The target is an acyl-CoA thioester hydrolase from Streptomyces: MRVRVPFSDVDMHGHVHNGVYFSYVETALNTFLREAGLSGSFDPQRNDVVYHVRRTEFVYHSPAGFEDLLDVTPHVSRVGTKSLTFAAAVTRAEDGRPVADAEVVWVCVDRRSGRTTPVPGPTRAALASAAAERLAPAPEDG

The starting binder is a nanobody, numbered sequentially along its chain: QVQLQESGGGLVQAGGSLRLSCAASGNTYSLFRMGWYRQAPGKEREFVAAIIYTGTASYADSVKGRFTISRDNAKNTVYLQMNSLKPEDTAVYYCASFMLKYWGQGTQVTVSS

Structure prediction before any mutation:
Amino acid sequence: MRVRVPFSDVDMHGHVHNGVYFSYVETALNTFLREAGLSGSFDPQRNDVVYHVRRTEFVYHSPAGFEDLLDVTPHVSRVGTKSLTFAAAVTRAEDGRPVADAEVVWVCVDRRSGRTTPVPGPTRAALASAAAERLAPAPEDG
Amino acid sequence: QVQLQESGGGLVQAGGSLRLSCAASGNTYSLFRMGWYRQAPGKEREFVAAIIYTGTASYADSVKGRFTISRDNAKNTVYLQMNSLKPEDTAVYYCASFMLKYWGQGTQVTVSS
């Protein structure tokens, strides 16, 4: 997912406020799931389970500013029994410079009881397949 | 658990080349974004290069055009090809995993004039 940083996302020092990166990552995750055909599996209106964010962690490498083009690259890093872990890299599109790294943990929760519950089998299988397909070969040495 | 081990450091004359390797053991999650950092005596550790699983690479301005980062997913290994080395490149070079959670022990690179 590519985003051009709007004026509203920067603070008075011209840098994207660190909390805004959570919105970029969340949008990229939703886009990733949609493109993988998984929007239905994560729709709380269509399922007996819902997913809640349990933890988000960011490492900030460099600032980004107004009109910068950022690439937000999501990845499924682990499919646990009752949880999903996603990774996302935020980079400058121009030169690939690292801006932020994110790790997001979702827990699978039974909609009615509110208790944690296993990730449904079809969802697990689809995410495991998507994780394997996104590993790219190393580029050749120049 | 992820363990990272650097190799390939050494002494080289200015203008020479070295290739560093970082072998990762553990799950493939550690290879999502891998990076190289360096620390010269009396200086803070600085970013050198990073590569994400898609193959997209980035470099610090001071090494751009001279250094190339690459990865071999089959071997869980990341490489740093360092060409046209300068005395300013003298440092301990560290490999770091995604989120900077795990670091290698470092490998010394010394560039003599």

Every structure and binding effect described here comes from prediction, and none from measurement.

We begin with a candidate carrying two binder mutations, R33→I and M99→R, which together are predicted to weaken binding severely. In the starting design, R33 in CDR1 forms a salt bridge with the target's D101 and rests against its P98, while M99 in CDR3 lies across target strand residues E57 to V59 and D101 to E103. The mutant cannot be placed reliably on the target, and either change could be responsible. The starting sequence remains our working design.

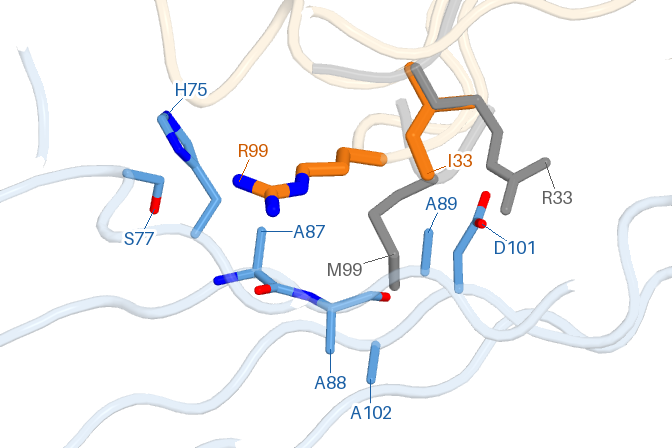
R33→I and M99→R are overlaid on the earlier pose near target A87, A89 and D101, with old side chains gray, new ones orange and target residues blue. Here and below, any dashes link polar atoms that lie close in one sampled model; the text counts only contacts that most of the models share.

Next comes R33→L alone, and it too is predicted to diminish binding greatly. No dependable binding mode emerges. Leucine offers a hydrophobic surface that might suit the target's P98, but it cannot pair with the carboxylate of target D101, so the lost salt bridge is a likely cause. We keep R33.

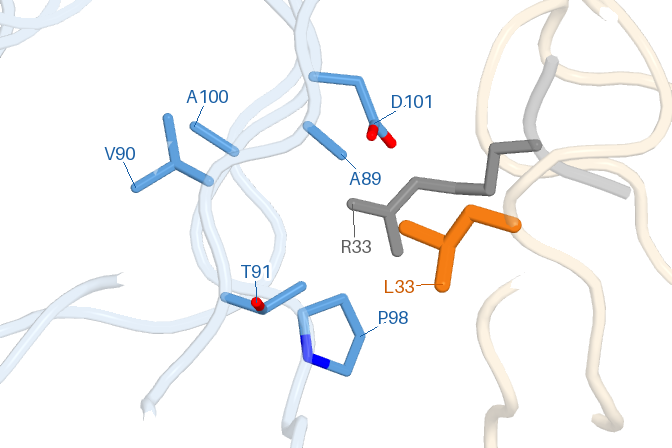
R33→L is shown with target V90, T91, P98 and D101.

Moving to CDR3, we have F98→L, which is computed to be highly unfavorable. The binder's F98 sits on target A87, D101 and A102, where the small alanines plausibly leave room for a broad, flat ring. Leucine may cover that patch too poorly, although its pose is too uncertain for us to check. F98 stays.

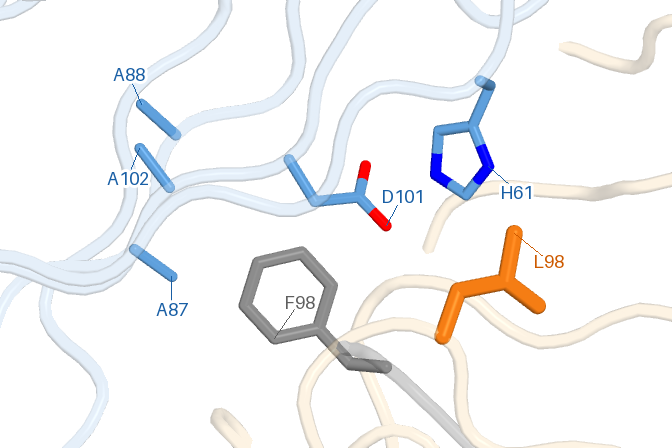
F98→L is superimposed on the earlier pose beside target A87, D101 and A102.

In CDR2, G55→R is predicted to leave binding about the same. The glycine has no persistent contact, and the arginine only grazes the target's A138. Elsewhere, binder M99 loses its contact with target E103. This position seems peripheral enough to accept a long, charged side chain without profiting from it, and the mutation is not carried forward.

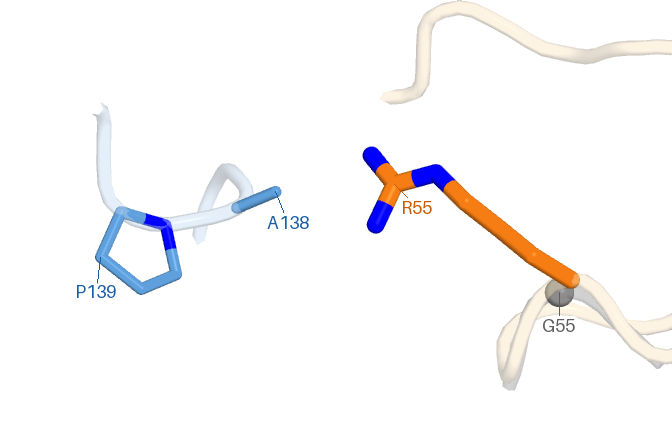
G55→R appears with target A138 and P139.

The next candidate pairs F32→I with M99→L and is predicted to weaken binding. The binder's F32 covers target H75 and the alanine run A87, A88 and A89, while its M99 reaches between the target strands bearing F58 and A102. Both replacements are hydrophobic but branched, so shape may be the problem. Without a trustworthy pose we cannot say which matters, and we keep neither.

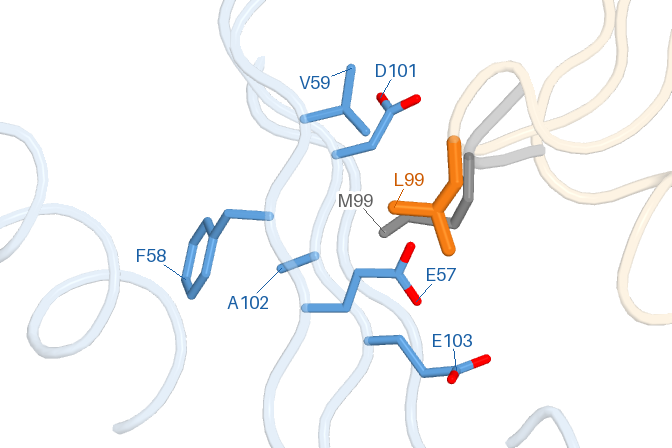
M99→L is shown among target E57 to V59 and D101 to E103.

Now F32→I comes with R33→A, a combination computed to be strongly unfavorable. It removes the ring over the target's alanine run along with the charge that pairs with target D101, and the nanobody no longer has a well-defined placement. The result fits what we saw with R33→L, though it does not separate the two mutations. The working design is unchanged.

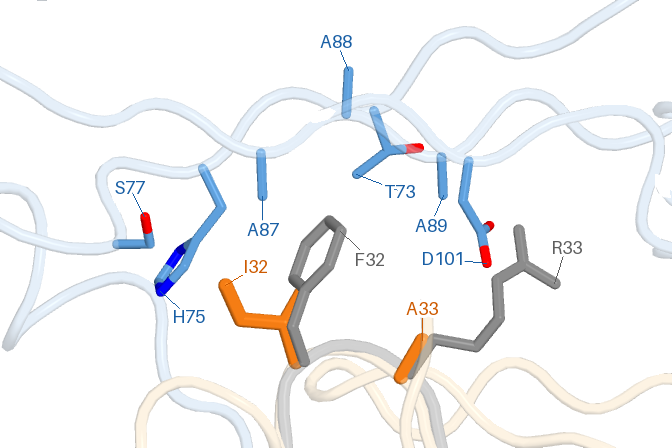
F32→I and R33→A are overlaid on the earlier pose near target H75, A87 to A89 and D101.

Take T28→I, F32→L and A50→S together. This candidate is predicted to strengthen binding. Binder L32 covers the same target residues as the phenylalanine did, H75 and A87 to A89. Binder position 28 makes no lasting contact before or after, and position 50 still only brushes target P98. Meanwhile, the binder's R33 gains a hydrogen bond to the backbone of target V90. Perhaps a smaller neighbor lets the arginine settle differently, but this comparison cannot credit any single mutation. All three enter the working design.

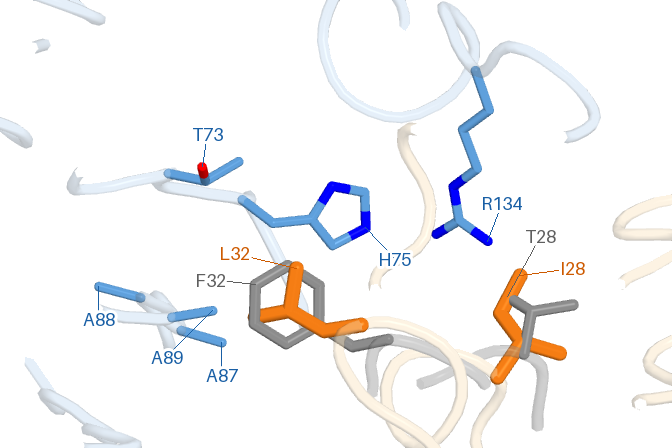
F32→L and T28→I are shown with target H75, A87 to A89 and R134.

Back in CDR3, F98→Y is predicted to diminish binding sharply. The phenylalanine now lies against target A87, A88, D101 and A102, whereas the tyrosine variant finds no convincing pose. The only addition is a hydroxyl, which suggests that the site lacks either the room or a hydrogen-bond partner for it. We retain phenylalanine.

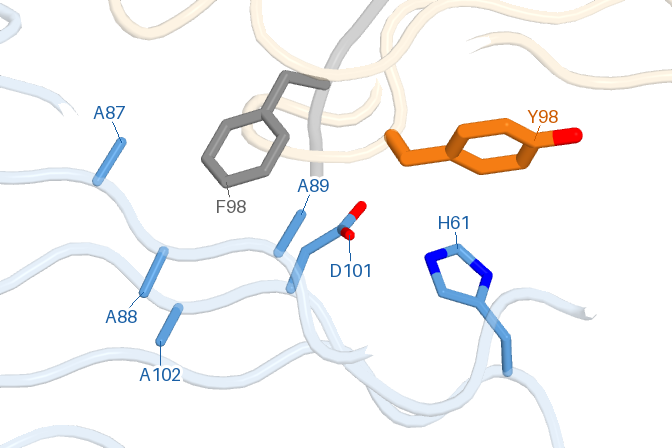
F98→Y is placed on the earlier pose beside target A87, A88, D101 and A102.

The opposite chemical swap in CDR1, Y29→F, is computed to be favorable. Both rings rest on the target's S77. In the starting design, the tyrosine also hydrogen-bonds to target E103, but that bond is already absent from the working design. Shedding an unpaired hydroxyl might help, although the contacts themselves show no difference. F29 is carried forward.

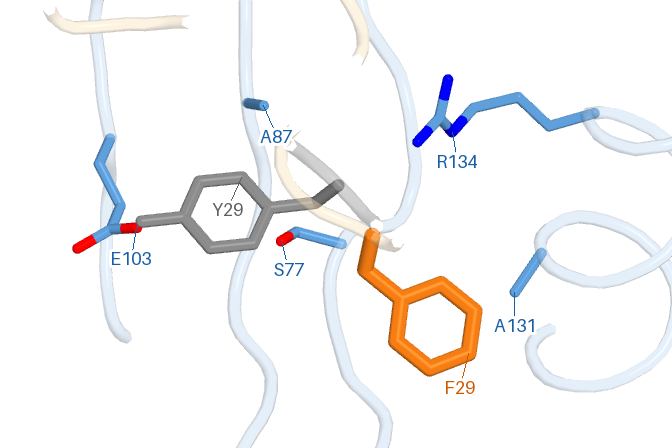
Y29→F is shown with target S77, E103 and A131.

Here is M99→R on its own, and it is predicted to weaken binding drastically. The methionine contacts target E57 to V59, D101 and A102, and its backbone hydrogen-bonds to that same D101. Those acidic neighbors might seem to invite arginine, yet the variant cannot be positioned with confidence. The site apparently suits a flexible, nonpolar chain lying along the strands, so M99 stays.

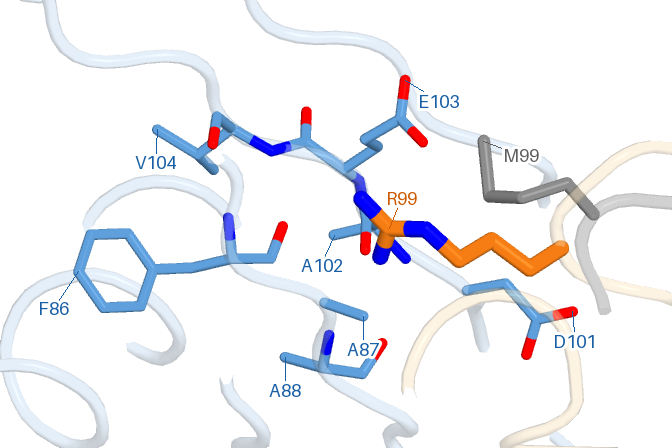
M99→R is overlaid on the earlier pose near target A87 and D101 to E103.

Turning to CDR2, S58→Y is predicted to boost binding. The binder's serine touches only G96 of the target, while tyrosine spreads across the loop formed by D95, G96, R97 and P98. Glycine leaves the backbone accessible and proline offers a nonpolar ring, both good surfaces for an aromatic side chain. That broader packing probably explains the gain, and binder M99 also picks up contact with target E103. Y58 joins the working design.

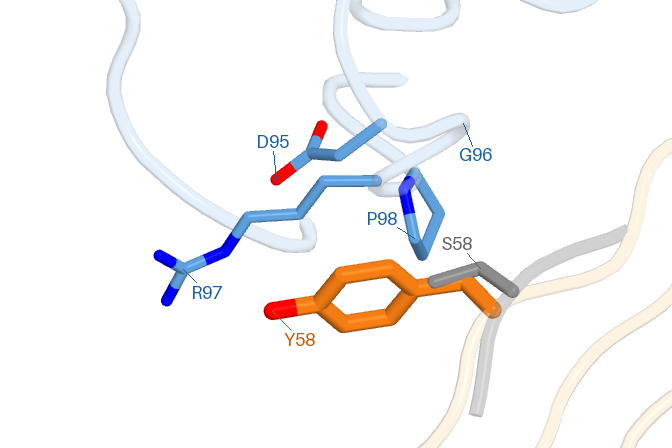
S58→Y is shown against target D95, G96, R97 and P98.

With I28→R and Y58→F, the computed effect is about neutral. Binder F58 covers the same target loop as the tyrosine, suggesting that the ring matters more than its hydroxyl. At binder position 28, isoleucine only skims target L135, and arginine finds no regular partner. Neither mutation is adopted.

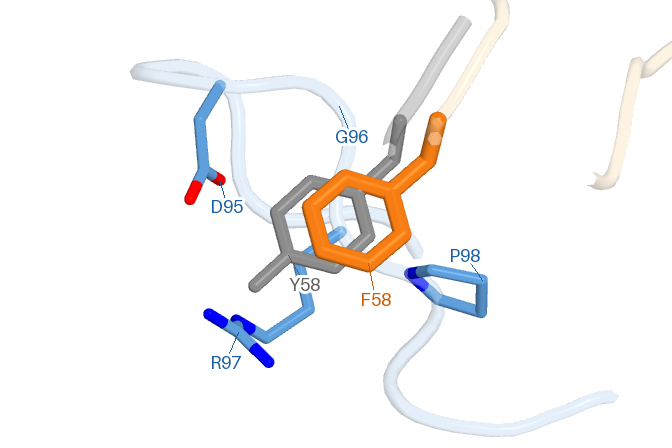
Y58→F appears beside target residues D95 to P98.

Another candidate combines R33→N, Y53→F and Y58→I, and is computed to be very unfavorable. In the working design, R33 hydrogen-bonds to target T91 and the V90 backbone, besides meeting target P98 and D101. Asparagine is shorter and uncharged, and is unlikely to sustain that network. The binder also loses its ring at position 58 and the hydroxyl of Y53, a residue in glancing contact with target T73, H75 and R134. No reliable pose remains to help us divide the blame, and all three mutations are dropped.

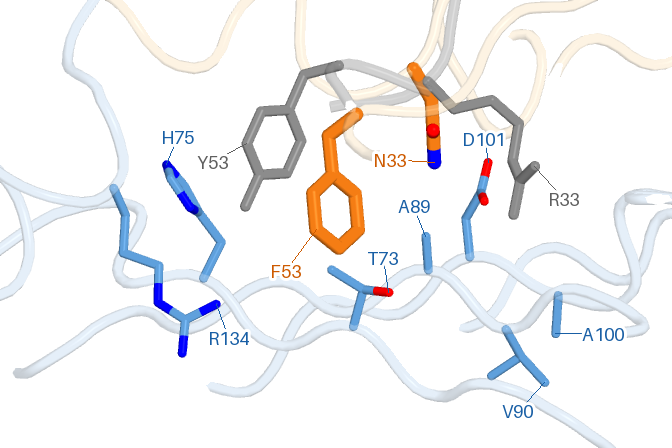
R33→N and Y53→F are superimposed on the earlier pose near target H75, V90, D101 and R134.

Then we have Y58→W, which is predicted to diminish binding. Tryptophan contacts the same target loop, D95 to P98, but binder R33 loses its hydrogen bond to target V90, and binder L100 loses contact with target H61. The larger ring may nudge the rest of the interface without reaching any new partner. We stay with Y58.

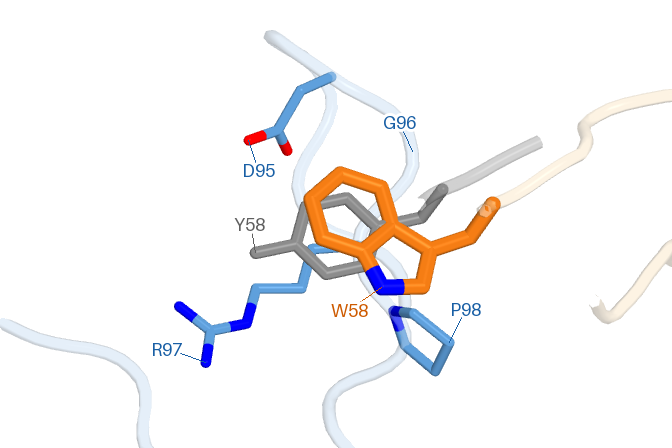
Y58→W is shown with target residues D95 to P98.

Consider F29→Y together with Y53→L. The pair is predicted to strengthen binding. Binder Y29 keeps the phenylalanine's contacts with target S77 and L135 and adds A131, while L53 nestles against target H75 and R134, which the tyrosine there only grazed. Since Y29→F was favorable earlier, it is tempting to credit L53, but no candidate isolates it. Notice that the contacts with target V90 and H61 disappear here too, so their loss alone is a doubtful explanation for the tryptophan result. Both mutations go into the working design.

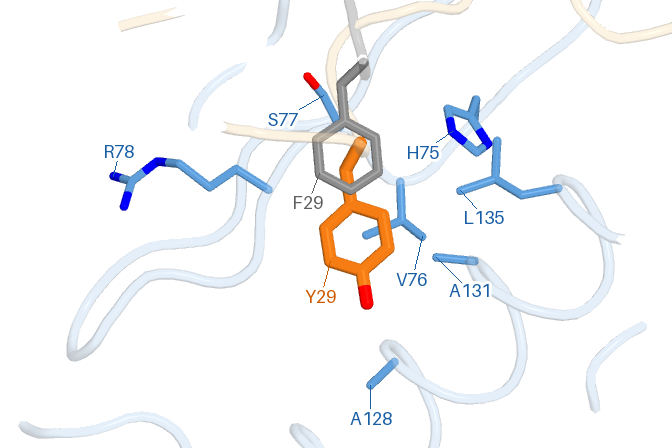
F29→Y is shown with target S77, A131 and L135.

At binder position 98, F98→V is predicted to weaken binding greatly. The ring's contacts with target A87, D101 and A102 give way to an uncertain pose. Valine is short and branches near the backbone, so it probably cannot fill the same space. Alongside the leucine and tyrosine results, this points to a close match for phenylalanine, which we keep.

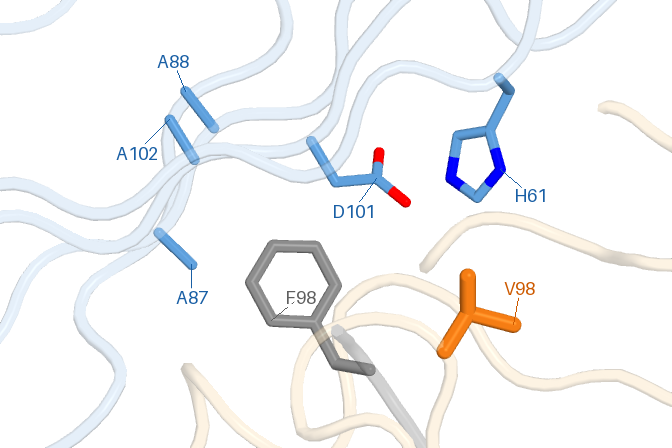
F98→V is overlaid on the earlier pose beside target A87, D101 and A102.

The reversion L32→F is computed to be unfavorable. Phenylalanine retains the contacts with target H75 and A87 to A89 and even adds T73, so touching more residues is no guarantee of a better fit. Leucine may simply sit more comfortably on this patch. This comparison isolates position 32 and supports keeping L32 in the working design.

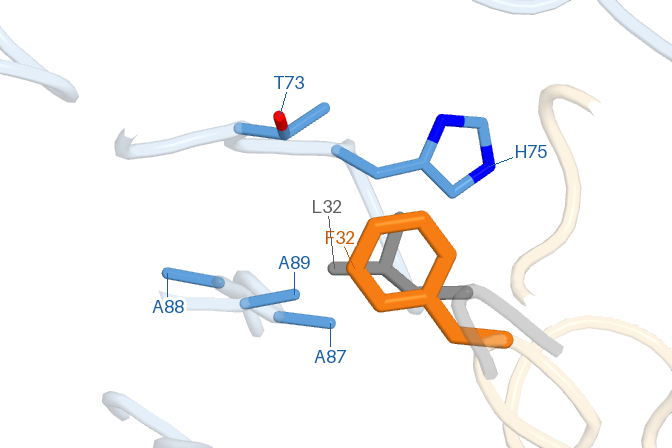
L32→F appears with target T73, H75 and A87 to A89.

In CDR3, L100→V is predicted to diminish binding severely. Neither side chain holds a stable contact with the target, and the loss we can see lies elsewhere, between binder Y29 and target L135. The contacts do not explain so large an effect. Valine might alter the shape of the loop that presents the binder's F98 and M99, but that is conjecture. L100 is retained.

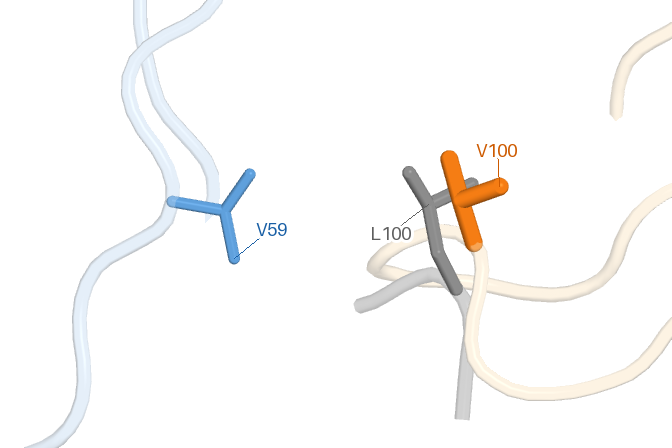
L100→V is shown with target V59.

The best design overall is therefore the working design reached with F29→Y and Y53→L. Relative to the start it carries T28→I, F32→L, A50→S, Y53→L and S58→Y, with position 29 back at tyrosine, and together these mutations are predicted to strengthen binding greatly, with a confidently modelled interface.

Its sequence is: QVQLQESGGGLVQAGGSLRLSCAASGNIYSLLRMGWYRQAPGKEREFVASIILTGTAYYADSVKGRFTISRDNAKNTVYLQMNSLKPEDTAVYYCASFMLKYWGQGTQVTVSS

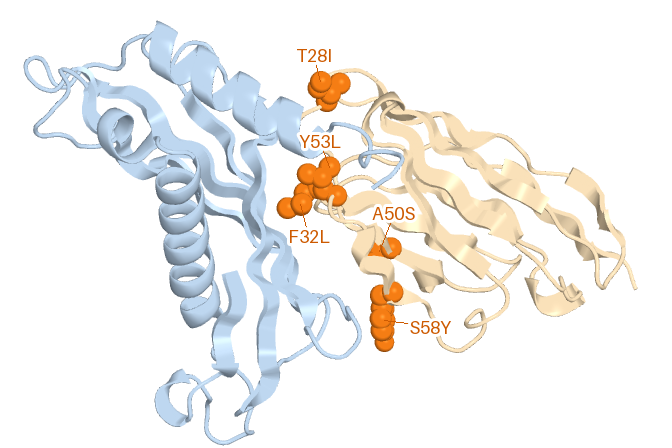
The whole final complex has the target in pale blue and the binder in pale orange, with side chains that differ from the start as orange spheres.

So what does this target want from a binder? Over its strands, the predictions favor nonpolar side chains of particular shapes: leucine at binder position 32 against target H75 and the alanine run, phenylalanine at 98 against target A87, D101 and A102, and methionine at 99 spanning the target's F58 and A102 strands. Beside them, they favor arginine at binder position 33, paired with target D101.

Around that center, the predictions favor tyrosine at binder position 58 over the target's D95 to P98 loop, with phenylalanine apparently tolerated. They also favor the combination of binder Y29 and L53, which reach the target helix at A131, R134 and L135. The modelled interface includes a salt bridge from binder K101 to target E103 and framework contacts from binder N73 and A74 to target L135, though no candidate tests those positions.

The changes to avoid, as far as predicted binding goes, are removing the binder's R33, shrinking F98 or adding a hydroxyl to it, putting arginine at 99, and enlarging position 32 to phenylalanine or 58 to tryptophan. Arginine at the peripheral positions 28 and 55 brings no evident gain. The predictions also favor leucine over valine at binder position 100, even though that residue makes no lasting contact with the target.